Reshaping a minibinder against a schistosome dynein light chain

Our target was a dynein light chain from the Schistosomatidae, the blood flukes. The site lay across two of its helices, taking in the loop between them and the beginning of the chain.

The target sequence: MKHYDIVVEANELPTERKTTALTLCVHALDYYHTEKDVAMFMKKNFDKLYGPVWQCIVGHEFGMSITHDEKCFIYIHCGEVSLLLYRCT

The starting minibinder, 68 residues long: PRELSAEEIQRLFAEGLFKEPTPPPNEARDAVENAEDPKEKARLAKDLDKATDEYEKEFIAAVKVLLQ

A model of the two together, with the target as the first chain:
């Protein structure tokens, strides 16, 4: 298991969902080899756990302007990779 | 508080305190990619999809236990 330098840059998820997101993120970064696969894993499992339709973007440096449902947003830096997870219904 | 930080979560993984299920081996993915016969490739891909789905279901169940 590698150590990842993870920083939560912004979070609106309730505590339980934030912990879920961090746990899934650590696992995905260690198990999957592409940003696409990490994003797919995060989105798929949040849809299963909390209902659709979540969106996940994983990349290096990107700007964002999104609308999201109340308490359905988290933005994380994992070293040089950034991960955005949100839902907008 | 019951909130776990990213560092605490990573420590649980590293110390074996979070028991994760065994994932499908990388060799299974390689076998699908390297198969030349389309029927065999489709069969291997279906088997891998099933194993991956079961692994992910078990992983989510383990996460739910962690959050109790």
């Amino acid at each position: 298991m590698k150590h990842y330098d993870i920083v939560v840059e912004a979070n609106e998820l309730p505590t339980e969902r934030k912990t879920t997101a961090l746990t899934l993120c650590v696992h995905a970064l260690d198990y999957y080899h592409t940003e696409k696969d990490v994003a797919m894993f995060m989105k798929k499992n949040f849809d299963k756990l909390y209902g659709p339709v979540w969106q996940c973007i994983v990349g290096h440096e990107f700007g964002m302007s999104i609308t999201h449902d109340e308490k359905c947003f988290i933005y994380i830096h994992c070293g040089e990779v950034s991960l955005l997870l949100y839902r907008c219904t | 508080p019951r909130e776990l930080s990213a560092e605490e979560i990573q420590r649980l993984f590293a110390e074996g305190l979070f028991k994760e299920p065994t994932p499908p081996p990388n060799e299974a993915r390689d076998a699908v990619e390297n198969a030349e016969d389309p029927k065999e490739k489709a069969r291997l891909a279906k088997d891998l999809d099933k194993a991956t789905d079961e692994y992910e279901k078990e992983f989510i169940a383990a996460v739910k236990v962690l959050l109790q």

Every complex here was modelled and every binding outcome predicted from those models, with nothing measured. Each step changed a few binder residues in the current lead, the best design up to then, and its changes were carried forward only if the prediction improved.

In the first step, changing isoleucine 9 to arginine, phenylalanine 13 to histidine and leucine 67 to proline weakened predicted binding. Ile9 had rested against the target's Leu22 and Thr23, Phe13 against its Met1, Thr23 and Val26, and Leu67 against its Glu16 and Thr19. The variant could not be placed reliably. Polar groups in a greasy patch and proline in a helix were both plausible causes.

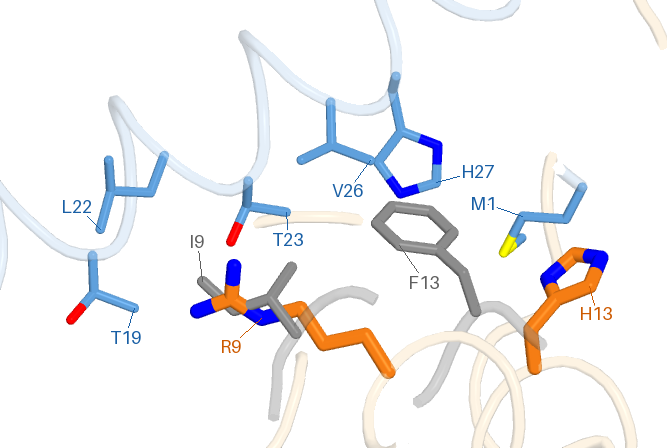
Isoleucine 9 to arginine and phenylalanine 13 to histidine, with old side chains gray, new ones orange, and target residues including Leu22, Thr23 and Val26 blue. The close-ups each come from a single predicted structure, whose polar contacts are dashed; the text follows the consensus of the predictions, so the two can differ.

For glutamate 3 to serine, serine 5 to glutamate and glutamine 10 to histidine, predicted binding moved downward, with no dependable model of the complex. Serine could not replace Glu3's salt bridge to target Lys18, and histidine may have been unable to copy Gln10's hydrogen bond to the backbone of target Tyr4. Ser5 had had no regular partner.

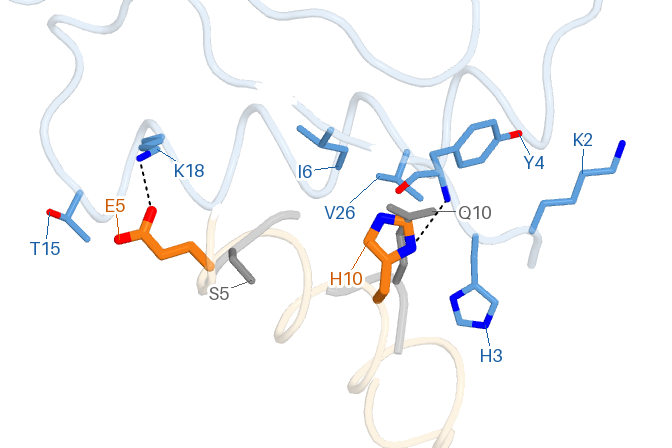
Glutamine 10 to histidine and serine 5 to glutamate, with target Tyr4, Lys18 and Val26.

Glutamate 20 to lysine, proline 24 to valine and arginine 29 to tryptophan left a binder predicted to be about equally good, so the current lead stayed. All three original residues had only grazed the target. Val24 gained a backbone hydrogen bond to target Tyr31, but Lys20 merely brushed target Met1 and Trp29 found no lasting contact.

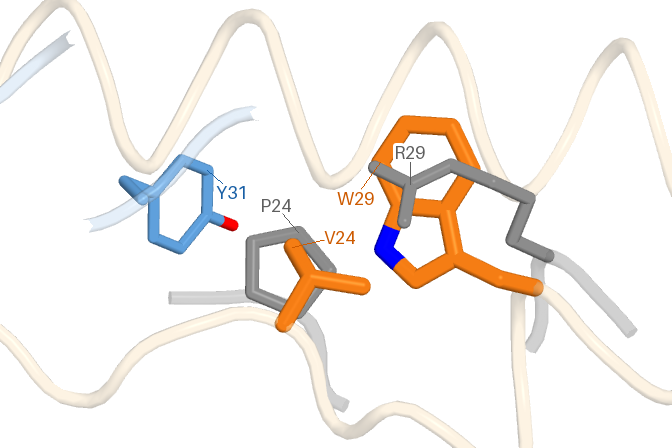
Arginine 29 to tryptophan and proline 24 to valine, with target Tyr31.

With glutamate 3 to aspartate and leucine 67 to asparagine introduced, predicted affinity rose, and this became the current lead. Asp3 preserved the salt bridge to target Lys18. At the end of the third helix, Asn67 still lay against target Glu16 and Thr19, but added hydrogen bonds to Glu16, including its backbone, and to target Thr20. An amide probably suited that polar patch better than leucine, though neither change was tested alone.

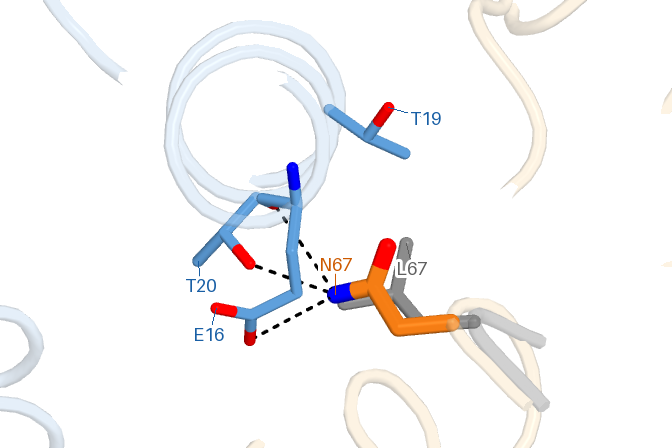
Leucine 67 to asparagine, with target Glu16, Thr19 and Thr20.

Changing proline 23 to glycine and threonine 52 to isoleucine weakened computed binding. Pro23, in a binder loop, had leaned on target Tyr31. Glycine gave up that contact and may have loosened the loop, since neighbouring hydrogen bonds to target His27 and Tyr31 also disappeared. Ile52 only skimmed the target's Tyr32 and Lys44.

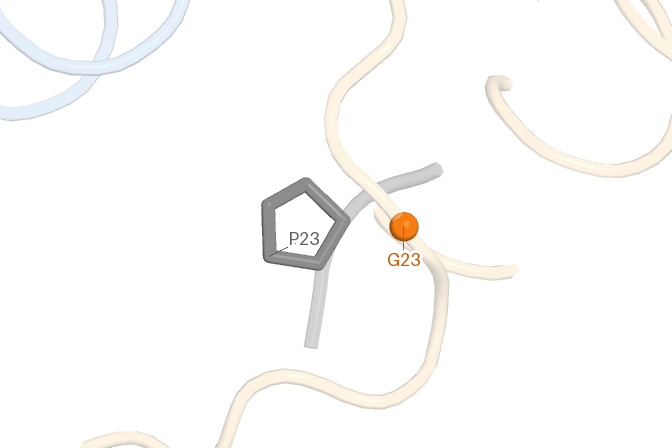
Proline 23 to glycine, with the old binder laid onto the new pose.

For leucine 17 to phenylalanine, asparagine 26 to lysine and tyrosine 55 to methionine, the predicted direction was upward, and all three were kept. Position 17 stayed off the interface, and Lys26 dropped a hydrogen bond to target His33. In the third helix, Met55 surrendered tyrosine's hydrogen bond to target His27 but nestled against both that ring and target Tyr31. A flexible, nonpolar chain may have fitted those rings better.

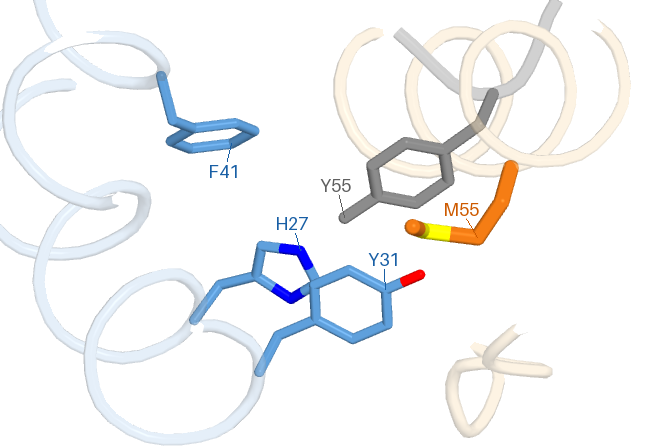
Tyrosine 55 to methionine, with target His27, Tyr31 and Phe41.

Phenylalanine 17 to glutamine and methionine 55 to tyrosine left a weaker binder in the prediction. Tyr55 recovered its hydrogen bond to target His27 and lost the contact with target Tyr31, while Gln17 engaged nothing consistently. This partial reversal supported methionine at 55, although an indirect effect from position 17 could not be excluded.

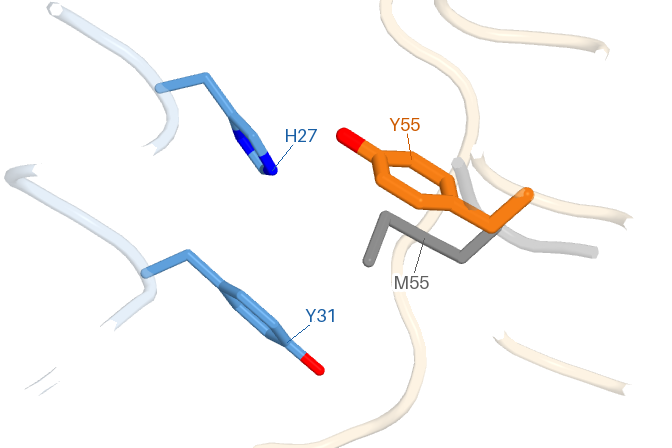
Methionine 55 to tyrosine, with target His27 and Tyr31.

With leucine 4 to alanine, glutamate 56 to alanine and asparagine 67 to serine introduced, predicted affinity fell sharply, and no trustworthy arrangement emerged. Leu4 had been marginal, but Glu56 had hydrogen-bonded to the target's Tyr32, lain against its Phe41 and paired with its Lys44. Alanine offered neither that reach nor that charge, and serine was perhaps too short for Asn67's hydrogen bonds.

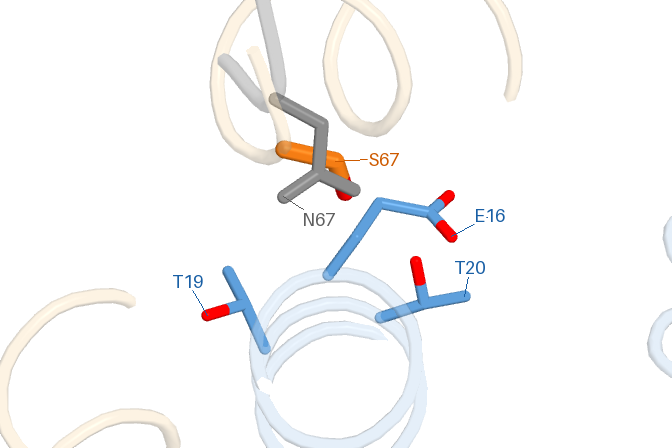
Asparagine 67 to serine, laid onto the earlier design's pose, with target Glu16, Thr19 and Thr20.

Changing isoleucine 9 to histidine, phenylalanine 59 to alanine and valine 63 to serine reduced predicted binding. His9 formed hydrogen bonds to target Thr23, and Ser63 stayed against target Thr20. But where Phe59 had covered the target's Thr23, Leu24, His27 and Phe41, alanine reached only His27. The new polar bonds apparently did not repay the lost nonpolar surface.

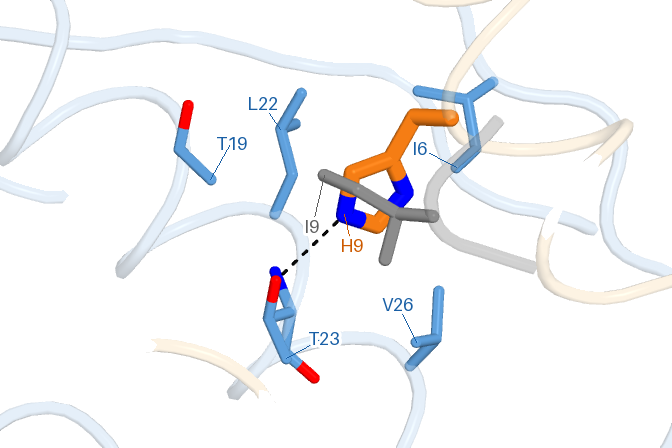
Isoleucine 9 to histidine, with target Thr19, Leu22 and Thr23.

For proline 1 to histidine and isoleucine 9 to leucine, expected binding went steeply downward. Pro1 had touched target Glu16, and Ile9, in the first helix, had sat on target Thr19, Leu22 and Thr23. Leucine is similarly greasy, so isoleucine's shape may have mattered. However, the binder's placement became uncertain, and His1 could equally have been responsible.

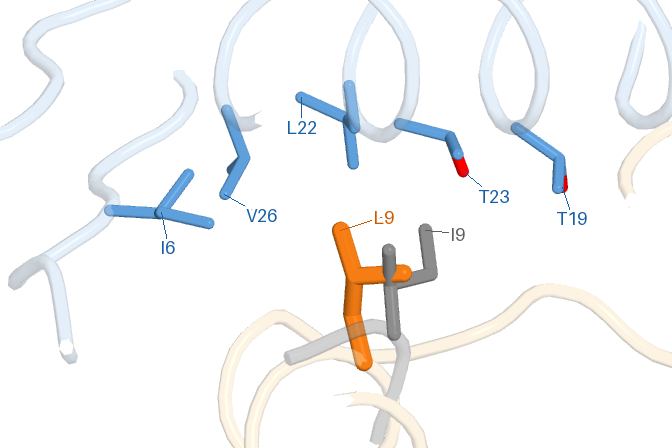
Isoleucine 9 to leucine, with target Thr19, Leu22 and Thr23.

Leucine 4 to tyrosine, arginine 29 to phenylalanine and threonine 52 to asparagine gave a stronger predicted binder, which became the current lead. From the second helix, Phe29 met target Tyr32 and His33, where arginine had made no lasting contact. Asn52 turned a glancing approach to target Tyr31 into close contact and a hydrogen bond, while the binder's Tyr4 remained peripheral. The gain plausibly came from engaging this aromatic patch, though tryptophan at 29 had not settled there in an earlier design.

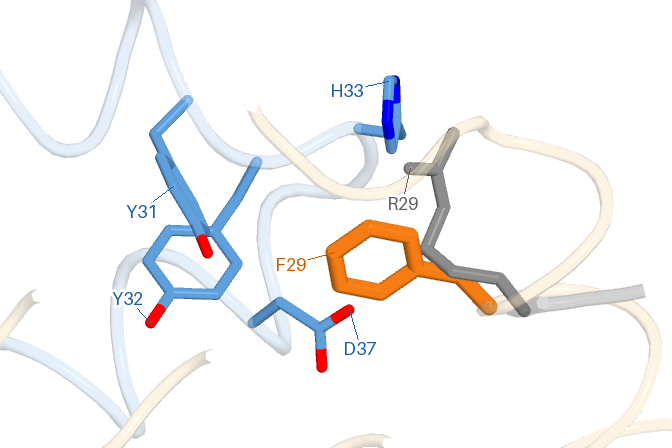
Arginine 29 to phenylalanine, with the old binder laid onto the new pose, beside target Tyr31, Tyr32 and His33.

With arginine 2 to isoleucine, glutamine 10 to methionine and glutamate 33 to isoleucine introduced, computed affinity dropped a long way, and the complex could not be modelled with confidence. Arg2 and Glu33 had hardly met the target, so suspicion fell on position 10. Methionine is close to glutamine in size but lacks the amide that had bonded to the backbone of target Tyr4.

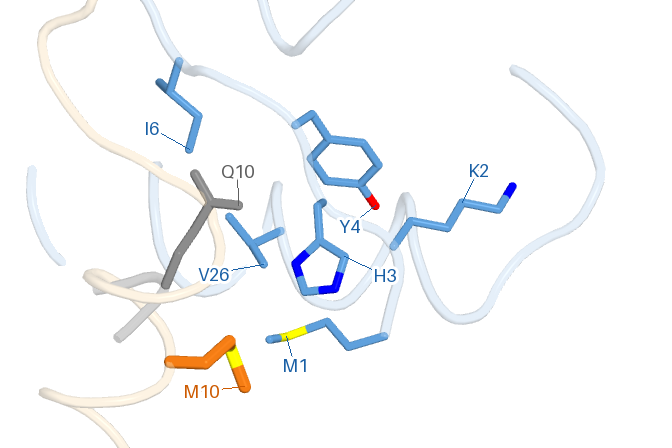
Glutamine 10 to methionine, with target Tyr4, Ile6 and Val26.

Changing alanine 6 to glycine, glutamate 7 to proline and phenylalanine 29 to aspartate weakened modelled binding. Asp29 abandoned the rings of target Tyr32 and His33 and brought a negative charge near target Asp37, a likely repulsion. Gly6 retained little of alanine's contact with target Ile6, and glycine followed by proline may also have disturbed the first helix.

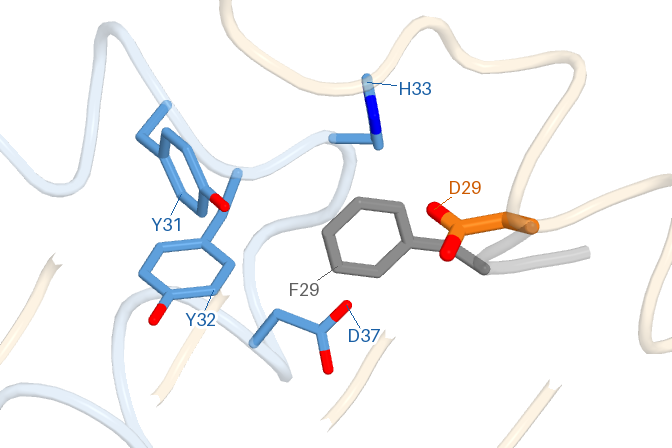
Phenylalanine 29 to aspartate, with target Tyr32, His33 and Asp37.

For phenylalanine 18 to asparagine, alanine 51 to tryptophan and asparagine 67 to serine, predicted binding headed far downward. Asn18 lost the loop's hold on target Thr23, and Trp51, for all its bulk, still only grazed target Tyr31. Ser67 touched target Glu16 but no longer hydrogen-bonded to it or to target Thr20, suggesting again that a short hydroxyl could not stand in for the amide.

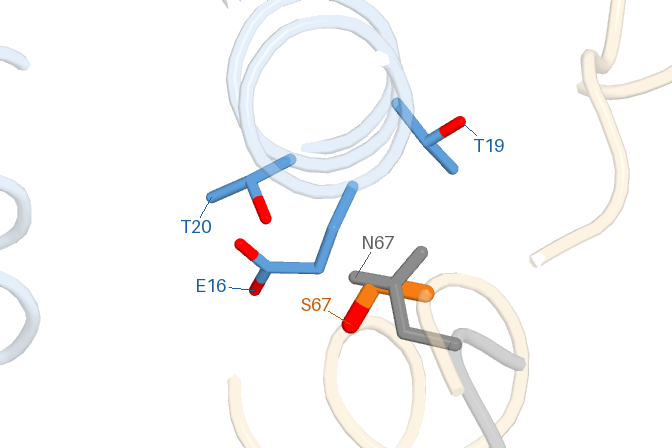
Asparagine 67 to serine, with target Glu16, Thr19 and Thr20.

Glutamine 10 to arginine, phenylalanine 59 to leucine and asparagine 67 to glutamine left a binder expected to be weaker. The local contacts did not explain this well: Arg10 and Gln67 kept their predecessors' hydrogen bonds, and Leu59 added target Leu24 and Phe41. Still, Gln67 left target Thr19, Phe13 left target Met1 and Val26, and Phe18 left target Thr23, so the longer side chains may have nudged the binder out of its seat.

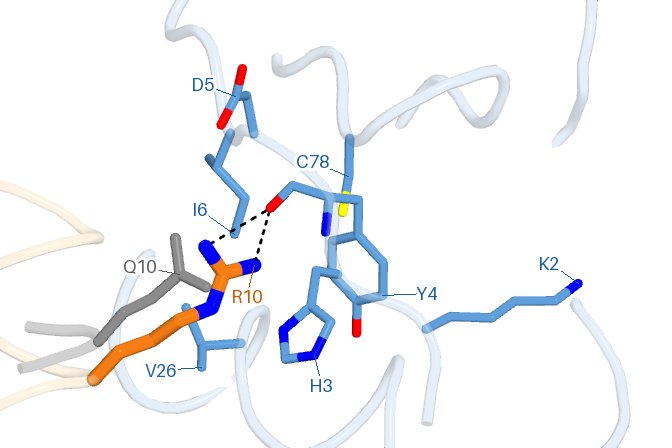
Glutamine 10 to arginine, with target Tyr4, Ile6 and Val26.

With aspartate 3 to glutamate, glutamine 10 to arginine and phenylalanine 13 to isoleucine introduced, predicted affinity fell heavily. Arg10 turned from target Tyr4 toward the target's Met1, Lys2 and Asp30, while Glu3 kept its salt bridge and paired backbones with target Ile6. Ile13 held only target Thr23, giving up the target's Met1, Val26 and His27. The rearranged contacts seemingly could not make up for that broad aromatic footprint.

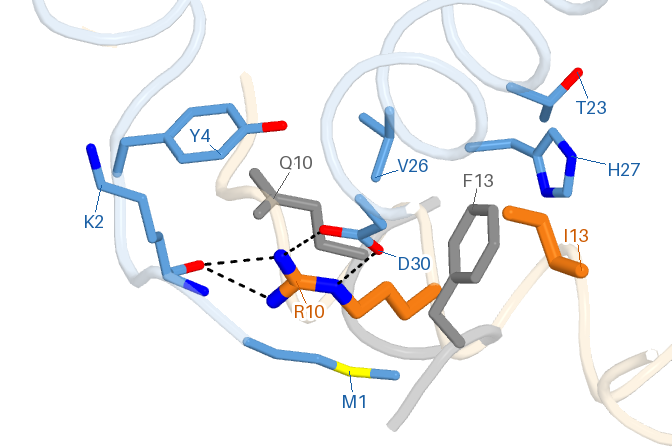
Glutamine 10 to arginine and phenylalanine 13 to isoleucine, with target Met1, Tyr4, Thr23 and Asp30.

Changing leucine 12 to methionine, aspartate 47 to glutamate and alanine 62 to aspartate greatly strengthened predicted binding, and this became the current lead. None of these positions touched the target consistently before or after, so direct contacts did not explain the gain. Elsewhere, Pro21 settled onto target His27 and Tyr31 as Met55 withdrew from them and from target Phe41, perhaps reflecting a shift in the binder's own fold.

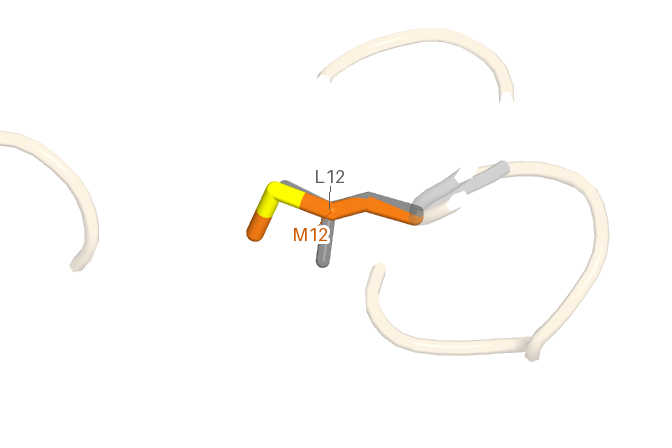
Leucine 12 to methionine, with no target residue near enough to draw.

For tyrosine 4 to leucine, phenylalanine 13 to methionine and asparagine 52 to threonine, the predicted direction was sharply downward. The binder's Tyr4 had by now come to rest on target Thr19, which leucine scarcely reached. Met13 lost target Thr23, and Thr52 lost the hydrogen bond to target Tyr31 and the close fit against it and target Tyr32. Any of these losses could have contributed.

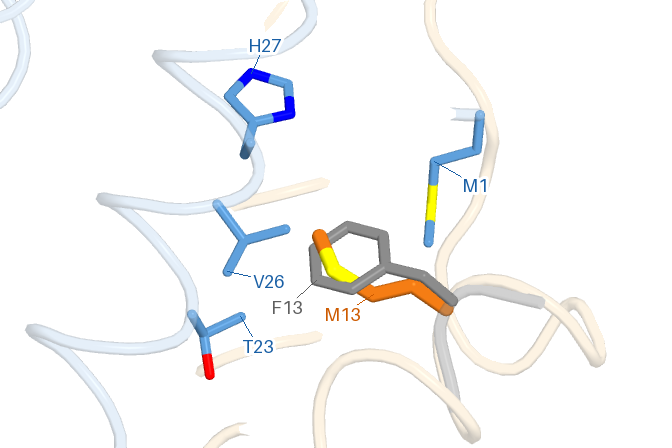
Phenylalanine 13 to methionine, with target Met1, Thr23, Val26 and His27.

The best design overall was therefore the one from the seventeenth step, predicted to bind far better than the start. It had acquired Asp3, Tyr4, Met12, Phe17, Lys26, Phe29, Glu47, Asn52, Met55, Asp62 and Asn67.

Its sequence: PRDYSAEEIQRMFAEGFFKEPTPPPKEAFDAVENAEDPKEKARLAKELDKANDEMEKEFIADVKVLNQ

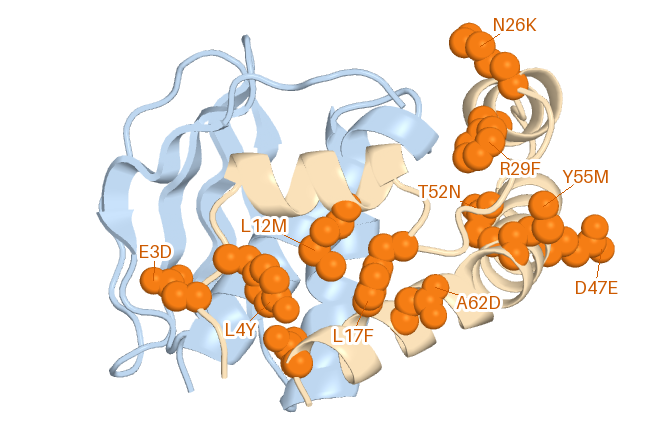
The whole final complex, with the target pale blue, the binder pale orange, and side chains that differ from the start as orange spheres.

So what did this target want? Because changes came in groups, each preference was an inference. On the binder's first helix, the predictions favored branched, nonpolar Ile9 against target Leu22 and Thr23, the amide of Gln10 at the backbone of target Tyr4, and the ring of Phe13 across target Met1, Thr23, Val26 and His27. Ahead of that helix, they favored an acid at position 3 facing target Lys18. Beyond it, they favored Phe18 on target Thr23, loop prolines on target Tyr31, and Phe29 on target Tyr32 and His33.

Along the third helix, the predictions favored Asn52 bonding to target Tyr31, Glu56 reaching the target's aromatic cluster, a large nonpolar Phe59, and Asn67 bonding to target Glu16 and Thr20. The best model also paired the binder's Asp49 and Asp53 with target Lys44. The predictions went against shrinking these anchors, lengthening the amide at 67, putting glycine at 6 or 23, and placing an acid at 29 beside target Asp37. They also favored attention to positions off the interface, where the changes behind the largest predicted gain were made.